# Nanobody variants against a Companilactobacillus bacteriocin immunity protein

Target, a bacteriocin immunity protein from Companilactobacillus: MKYNQQQKMLKLLIEFQQNLLLNSNNETNQQIVELLNNGILKLSKEKCQGLAFDNLVHDLVQQISLKIANGNVSFNTETRKAWSTIVNMKKGPSDNSLAYTLLNLFHR

Starting nanobody, numbered sequentially along the chain: QVQLQESGGGLVQPGSSLRLSCAASGFTFSDYFMHWVRQAPGKGPEWVSIIVTNVGVTNYATSVKGRFSISRDNPSKTLYLQMNSLRPEDSAVYYCARSSRSKIYVGELSGLDYRGQGTQVTVSS

In silico complex, binder last:
């Protein structure tokens, strides 16, 4: 992922966390907020670039996806849209099956 | 010993622009996410904006998005807020604030550990 795309991903992750904090007291949502807190701090370090950045994003997206699948999330429309955008922008192997599953949650 | 000192406030007409500055000292400025927070008379504090350690990554409260722009200059240890298209509702004391090292809860005040004394912005006809 190029530097300007890394900035866009960080911006999306920050917006996603903000949306969760504004719109939920749900325990599963708060667990996702904590994953985002730790992930954003790691991704914001200057030495986190290229493949290291992409691997951290992949791991973060996987962990959040598991919380969504296994828990009771409470996402409003803006929060769902932000998450769908993050999943579609993530760089890695073309694993469209997970991204497609999460997009179906968005289209409910 | 952490010090944050805001400047650049004033009395302006609606539709005007102002640029706030915040001089930081007593910590490694480039290591911290920085924020602007404001407090209008008789109201609680309201989060305004964040900039992370990377100068290109920012976010804003919905009420100011598109009108305000946060920036930082790490060599001079200075945080800025460019405020355009000012409205009477933007009248407040504006504070720069620092994130704690471990909590960056964007849009919430609980992750902030220091703020300055503030600078007054008044938007009135």
């Amino acid at each position: 992922m190029k530097y300007n795309q890394q900035q866009k991903m960080l911006k999306l992750l920050i917006e996603f966390q903000q949306n969760l904090l504004l719109n939920s007291n749900n325990e599963t949502n708060q667990q996702i907020v904590e994953l985002l807190n730790n992930g954003i701090l790691k991704l914001s370090k200057e030495k986190c670039q290229g493949l290291a950045f992409d691997n951290l994003v992949h791991d973060l997206v996987q962990q959040i996806s598991l919380k969504i699948a296994n828990g009771n999330v409470s996402f409003n429309t803006e929060t769902r849209k932000a998450w769908s955008t993050i999943v579609n922008m993530k760089k890695g192997p073309s694993d469209n099956s997970l991204a497609y599953t999460l997009l179906n949650l968005f289209h409910r | 010993q952490v010090q944050l000192q805001e400047s650049g406030g004033g009395l302006v007409q609606p539709g005007s622009s102002l640029r706030l500055s915040c001089a930081a000292s007593g910590f490694t400025f480039s290591d911290y996410f920085m924020h602007w927070v404001r407090q209008a008379p008789g109201k609680g504090p309201e989060w305004v904006s964040i900039i992370v350690t990377n100068v290109g990554v920012t976010n804003y409260a919905t009420s100011v998005k598109g009108r305000f722009s946060i920036s930082r200059d790490n060599p001079s240890k200075t945080l800025y807020l460019q405020m355009n298209s000012l409205r009477p509702e933007d009248s407040a004391v504006y504070y720069c604030a620092r994130s704690s090292r471990s909590k960056i809860y964007v849009g919430e005040l609980s992750g902030l550990d220091y703020r300055g004394q503030g600078t007054q912005v008044t938007v009135s006809s």

All structures and binding effects described here were predicted computationally, and none was measured in an experiment.

## Mutant 1: I104V+Y105L

I104V+Y105L scored below the starting design, which remained the reference. In the binder's CDR3, Ile104 had rested against target Asn37, Ile40 and Leu41, with a hydrogen bond from its backbone to Asn37. Binder Tyr105 had lain along target Val33, Glu34 and Asn37 and hydrogen-bonded to Glu34, something a leucine side chain cannot do. The mutant could not be placed reliably, so its contacts were unknown.

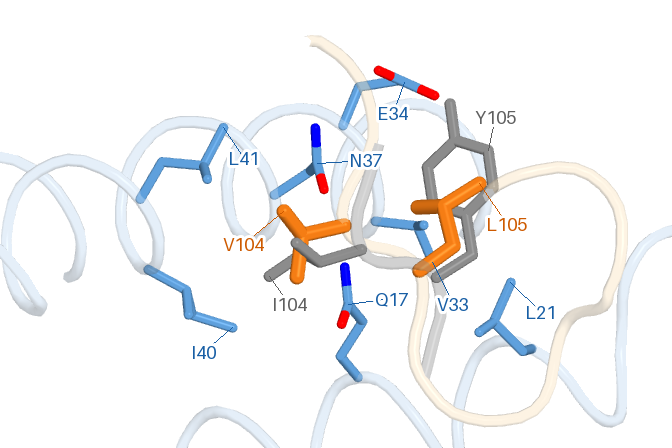
I104V+Y105L near target Glu34, Asn37 and Leu41, with old side chains in gray, new ones in orange and target residues in blue. These views use one predicted model apiece and draw its polar contacts as dashes; the description keeps to bonds found in a majority of the models.

## Mutant 2: I104T

With I104T alone, predicted binding was weaker than for the reference, and no dependable pose emerged. Threonine branches like isoleucine but is smaller and carries a hydroxyl, which probably suited the hydrophobic patch of target Ile40 and Leu41 poorly.

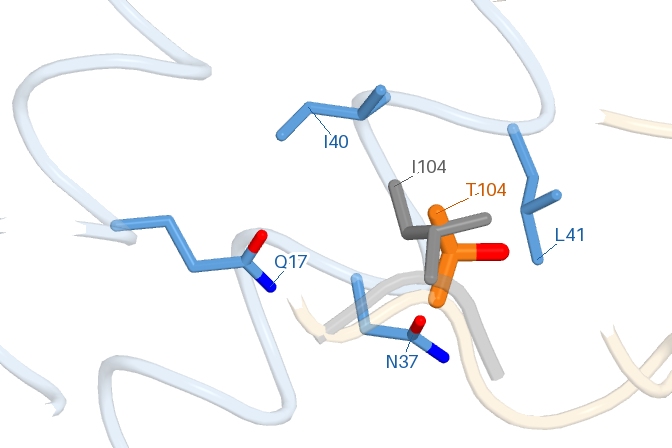
I104T beside target Asn37, Ile40 and Leu41.

## Mutant 3: G56S+I104L

G56S+I104L scored far below the reference. Binder Gly56, in CDR2, had only grazed target Gln7, and the mutant's placement was too uncertain to show new contacts. Serine may have restricted the loop, or leucine's different branching may have fitted badly against target Ile40 and Leu41, but the two effects could not be separated.

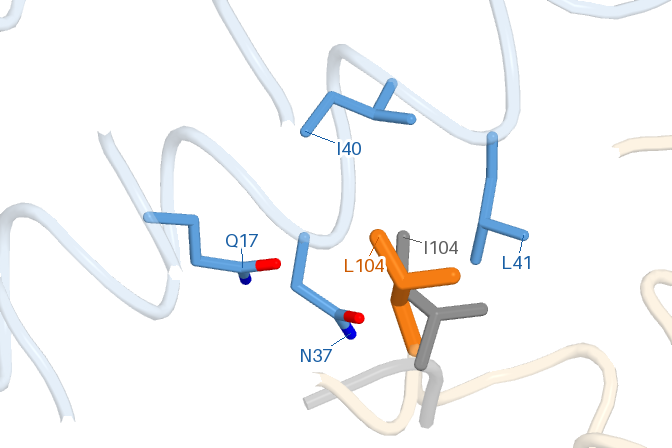
I104L beside target Asn37, Ile40 and Leu41.

## Mutant 4: I50M+S102D

I50M+S102D left predicted binding about unchanged and was not kept. In CDR2, binder Ile50 had made no consistent contact, and methionine merely brushed target Ile14. In CDR3, Asp102 bonded to target Asn37 through its backbone just as Ser102 had, which may explain why the swap was tolerated. Binder framework residue Trp47 lost its packing against target Gln18.

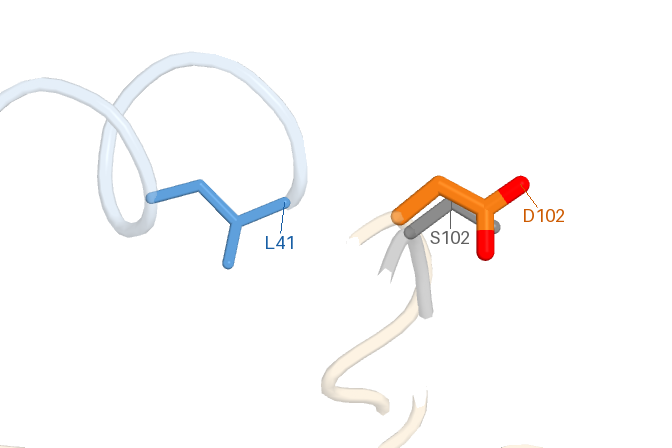
S102D near target Leu41.

## Mutant 5: Y105S+E108S

The modelled interface deteriorated sharply with Y105S+E108S. In the reference, binder Tyr105 covered the target helix around Glu34, while Glu108, also in CDR3, leaned on target Leu21. Serines were probably too short to replace that packing, although there was no trustworthy pose to confirm it.

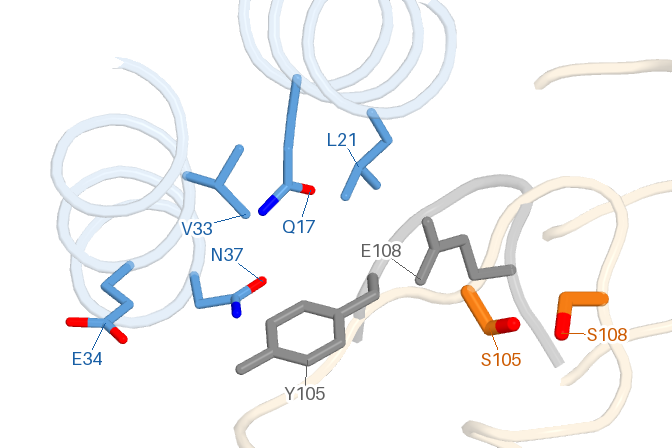
Y105S+E108S with target Leu21, Val33, Glu34 and Asn37.

## Mutant 6: N54Y+V55F

N54Y+V55F made predicted binding much stronger, and this mutant became the reference. Neither of the original CDR2 residues had kept a steady hold on the target. The new Tyr54 packed against target Tyr3, Glu46 and Gln49 and formed a backbone-to-backbone hydrogen bond with Ser44. Binder Phe55 settled among target Tyr3, Gln6, Gln7, Leu10, Ser44 and Phe53, its backbone bonding to Gln7. Binder Val57 also gained contact with target Ile14.

The aromatic rings apparently reached surface that the shorter side chains had left uncovered, though this mutant did not show each ring's share of the gain.

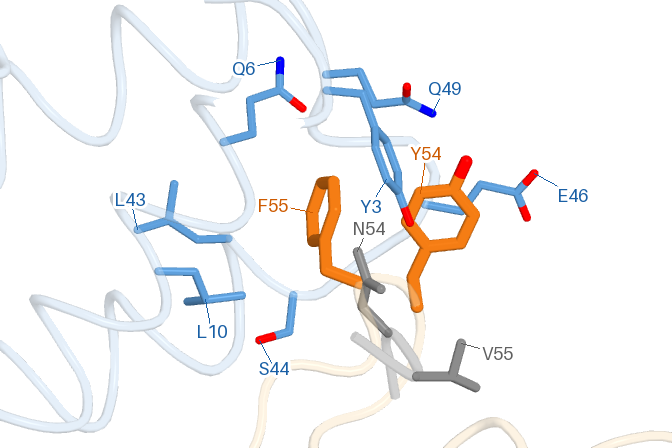
N54Y+V55F near target Tyr3, Leu10, Ser44 and Glu46, with the old binder superimposed on the new pose.

## Mutant 7: T58D

T58D scored above the reference and was carried forward. Binder Thr58, in CDR2, had held target Lys11 through a backbone hydrogen bond. Aspartate kept that bond and added a salt bridge to the same lysine, a plausible source of the gain. Elsewhere, binder Val52 picked up target Leu10, while binder Tyr54 and Val57 lost target Gln49 and Ile14, respectively.

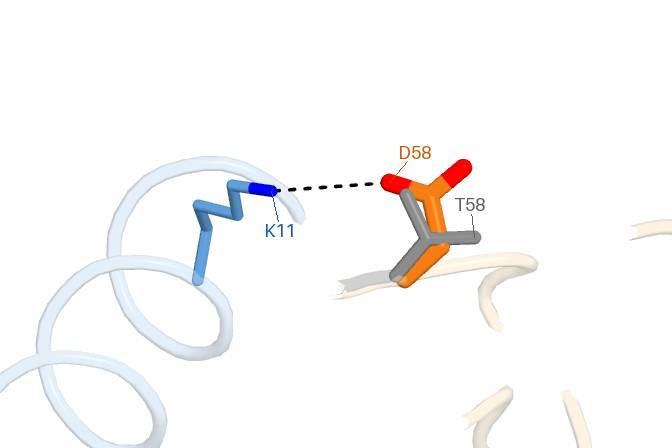
T58D beside target Lys11.

## Mutant 8: Y54W+F55L

Predicted binding was weaker with Y54W+F55L. Binder Trp54 retained the tyrosine's contacts with target Tyr3 and Glu46, added Lys45 and Gln49, and hydrogen-bonded to the target backbone at Ser44 and Lys45. Binder Leu55 kept target Tyr3, Gln7 and Leu10 but gave up Gln6 and Ser44, and binder Val52 slipped off target Leu10. Tryptophan's extra contacts may not have made up for losing the phenyl ring, or its bulk may itself have been a liability.

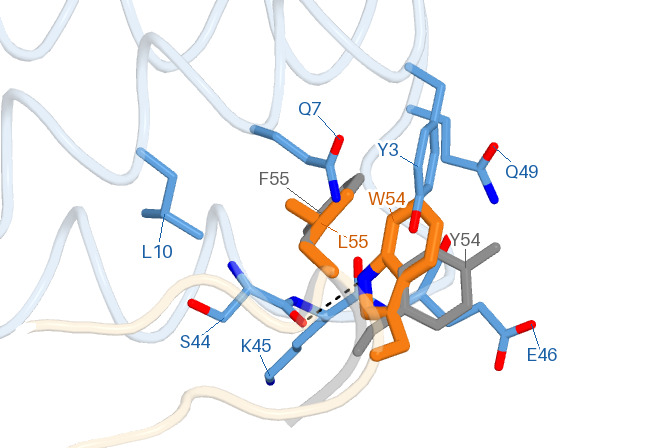
Y54W+F55L among target Tyr3, Gln7, Leu10, Lys45 and Glu46.

## Mutant 9: T53M+Y105T

T53M+Y105T scored far below the reference. In CDR2, binder Thr53 had hydrogen-bonded to the backbone of target Ser44, whereas methionine only packed against that residue. Binder Thr105 touched target Leu21 in place of the tyrosine's partners Val33, Glu34 and Asn37, and binder Val52 lost target Leu10. Removing the tyrosine was a likely cause, given mutants 1 and 5, but methionine could have contributed.

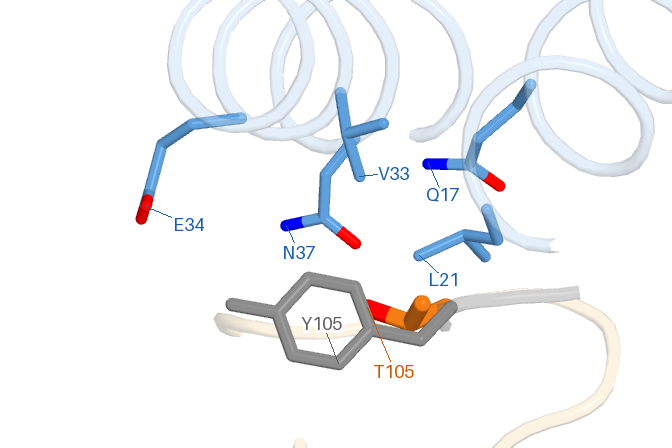
Y105T with target Leu21, Val33, Glu34 and Asn37.

## Mutant 10: I104V

On its own, I104V scored about level with the reference and was not adopted. Valine preserved the packing against target Asn37, Ile40 and Leu41, and its backbone bonded to target Gln17 as well as Asn37. Binder Tyr54 and Val57 regained earlier contacts, while Val52 lost target Leu10. A smaller, similarly branched hydrophobic residue thus seemed sufficient. That pointed to Y105L as the problem in mutant 1, although the CDR2 sequence had since changed.

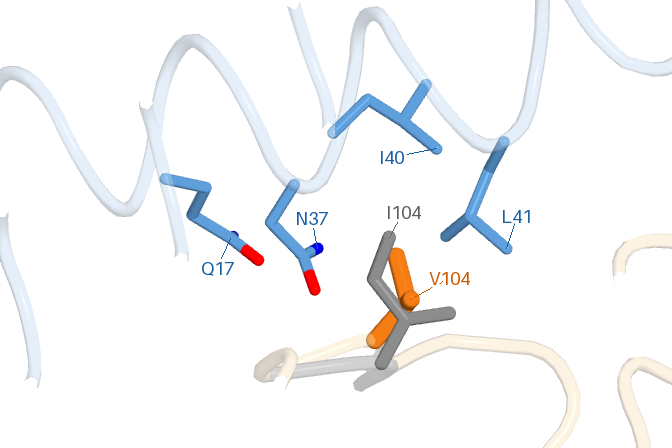
I104V beside target Gln17, Asn37, Ile40 and Leu41.

## Mutant 11: V52I+Y54W

With V52I+Y54W, the modelled interface deteriorated greatly. Binder Val52 had packed against target Leu10, yet the larger isoleucine only skimmed Leu10, Ile14 and Ser44. Binder Trp54 kept target Tyr3 and Glu46 and added Lys45. These modest changes did not explain so large a drop, though two enlarged side chains may have crowded CDR2.

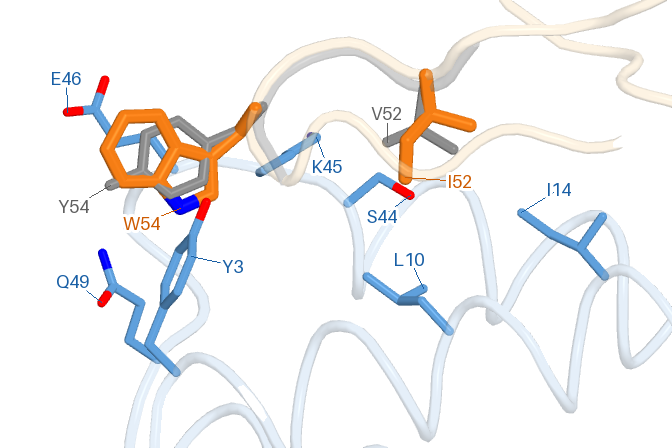
V52I+Y54W near target Tyr3, Leu10, Ile14, Lys45 and Glu46.

## Mutant 12: F55Q

F55Q weakened predicted binding. Phenylalanine had nestled against target Tyr3, Gln6, Gln7, Leu10 and Ser44, while glutamine made only glancing contact with Gln7 and lost the backbone bond to it. Binder Tyr54 also came away from target Tyr3 and Glu46, as did binder Val52 from target Leu10. This single edit suggested that the hydrophobic ring helped seat the surrounding loop in a way that a flexible, polar side chain could not.

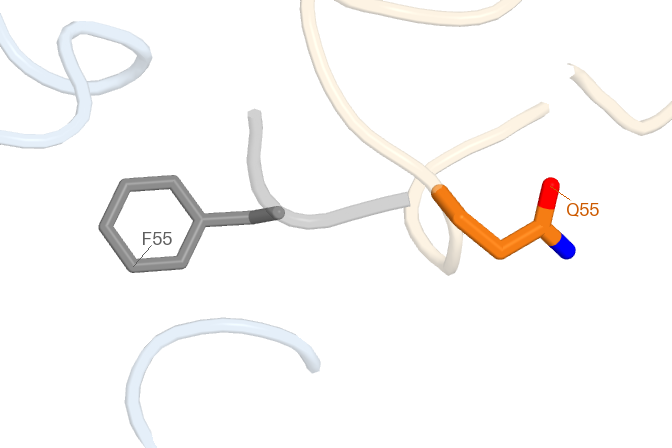
F55Q, with the old binder superimposed on the new pose.

## Mutant 13: T53P+E108K

The modelled interface improved with T53P+E108K, which became the reference. Binder Pro53 packed against target Ser44, replacing threonine's hydrogen bond, and binder Lys108 rested on target Leu21 as glutamate had. The backbone of binder Ile104 gained a bond to target Gln17, while binder Phe55 lost target Gln6. Proline may have stiffened CDR2 in a useful shape, or the charge reversal may have helped. The contacts did not settle which.

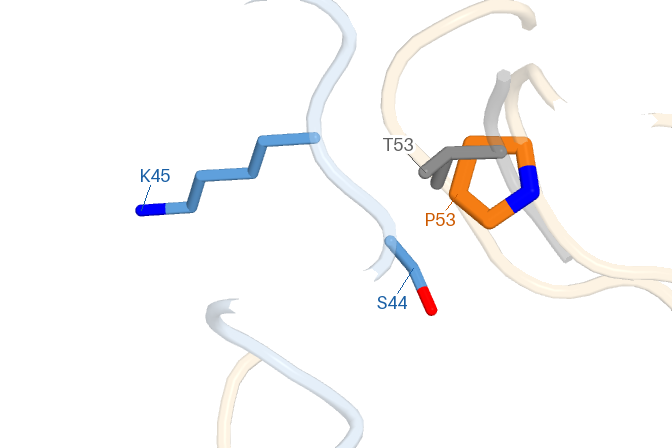
T53P beside target Ser44 and Lys45.

## Mutant 14: N59Y+R101W

N59Y+R101W scored below the new reference. In CDR2, Tyr59 kept asparagine's hydrogen bond to target Gln18 and added packing against target Ile14, Glu15 and Gln18. In CDR3, Arg101 had grazed target Leu41, and tryptophan did little more, brushing Leu41 and Lys45. Binder Phe55 regained target Gln6, but binder Trp47 lost target Gln18. The tyrosine may have displaced that framework contact, although the cause of the decline remained unclear.

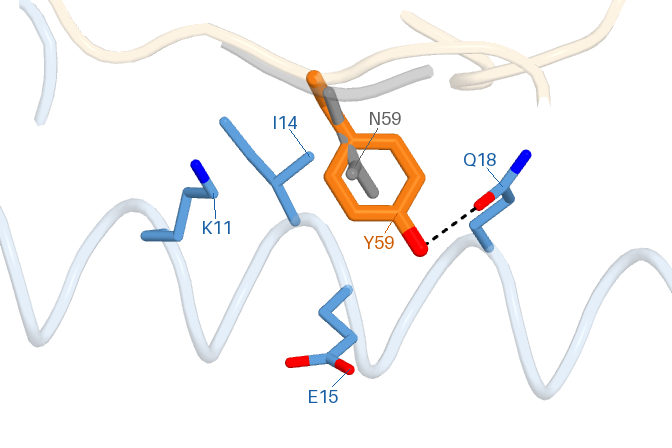
N59Y with target Lys11, Ile14, Glu15 and Gln18.

## Mutant 15: D58T+R101P

Predicted binding was essentially unchanged by D58T+R101P, so the reference stood. Binder Thr58 kept the backbone bond to target Lys11 but lost the salt bridge, and Pro101, like arginine, hardly reached target Leu41. A new salt bridge appeared between binder Lys103 and target Glu34. It may have offset the loss, which would reconcile this result with mutant 7.

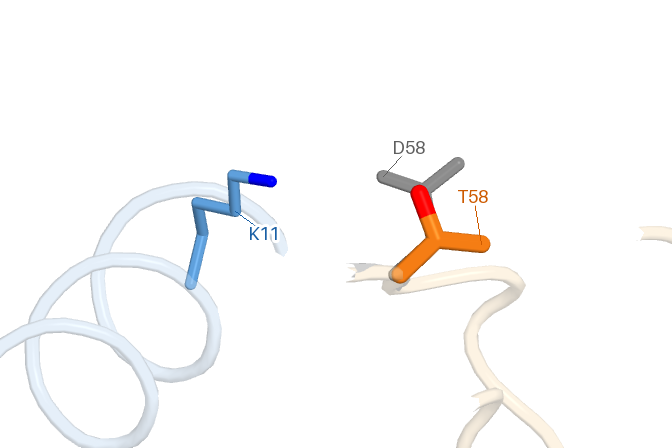
D58T beside target Lys11.

## Mutant 16: I104L+Y105T

I104L+Y105T gave much weaker predicted binding than the reference. Binder Leu104 packed against target Ile40 as well as Leu41 and kept its backbone bond to Asn37, but the binder backbone at 104 and 106 no longer bonded to target Gln17. Binder Thr105 again traded the tyrosine's contacts for target Leu21. Binder Trp47 and Val52 lost their packing, while Phe55 and Asn59 gained target Gln6 and Ile14, respectively. Each edit had appeared in an earlier steep decline, but neither was tested alone.

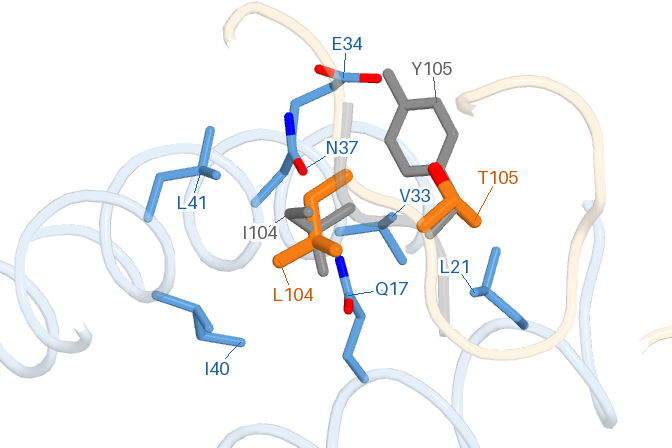
I104L+Y105T near target Gln17, Leu21, Glu34, Asn37 and Leu41.

## The final design: T53P+N54Y+V55F+T58D+E108K

The best design overall was mutant 13, which also carried the edits of mutants 6 and 7. It scored far above the start, and its interface was predicted with confidence.

Final sequence: QVQLQESGGGLVQPGSSLRLSCAASGFTFSDYFMHWVRQAPGKGPEWVSIIVPYFGVDNYATSVKGRFSISRDNPSKTLYLQMNSLRPEDSAVYYCARSSRSKIYVGKLSGLDYRGQGTQVTVSS

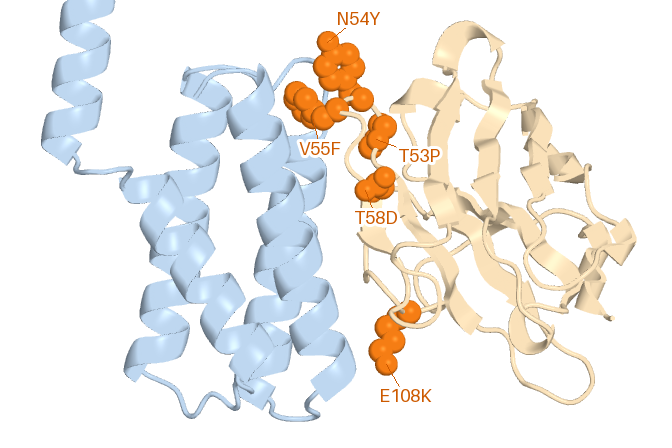
The final complex, with the target in pale blue, the binder in pale orange and side chains that differ from the start as orange spheres.

## What this target wants from a binder

In CDR2, the predictions favored aromatic residues over the target surface around Tyr3, Leu10 and Ser44. Binder Phe55 had the most direct support, with Tyr54 beside it. They also favored a compact Val52 and an acidic Asp58 facing target Lys11, although that salt bridge appeared replaceable. Binder Pro53 and Lys108 were supported only as a pair.

In CDR3, the predictions favored a beta-branched hydrophobic residue at 104, isoleucine or valine, against target Leu41, and Tyr105 lying along target Val33, Glu34 and Asn37. The loop's backbone supplied hydrogen bonds to target Gln17 and Asn37. Binder Phe33, Trp47, Val57 and Val106 added packing but were never varied.

The predictions argued against polar replacements such as Gln55 or Thr104 in the binder. Every mutant that removed Tyr105 or introduced Leu104 or Trp54 also scored lower, though always with a second edit present. Extra bulk was no dependable guide, since Trp54 and Tyr59 both added contacts in mutants whose predicted binding was weaker.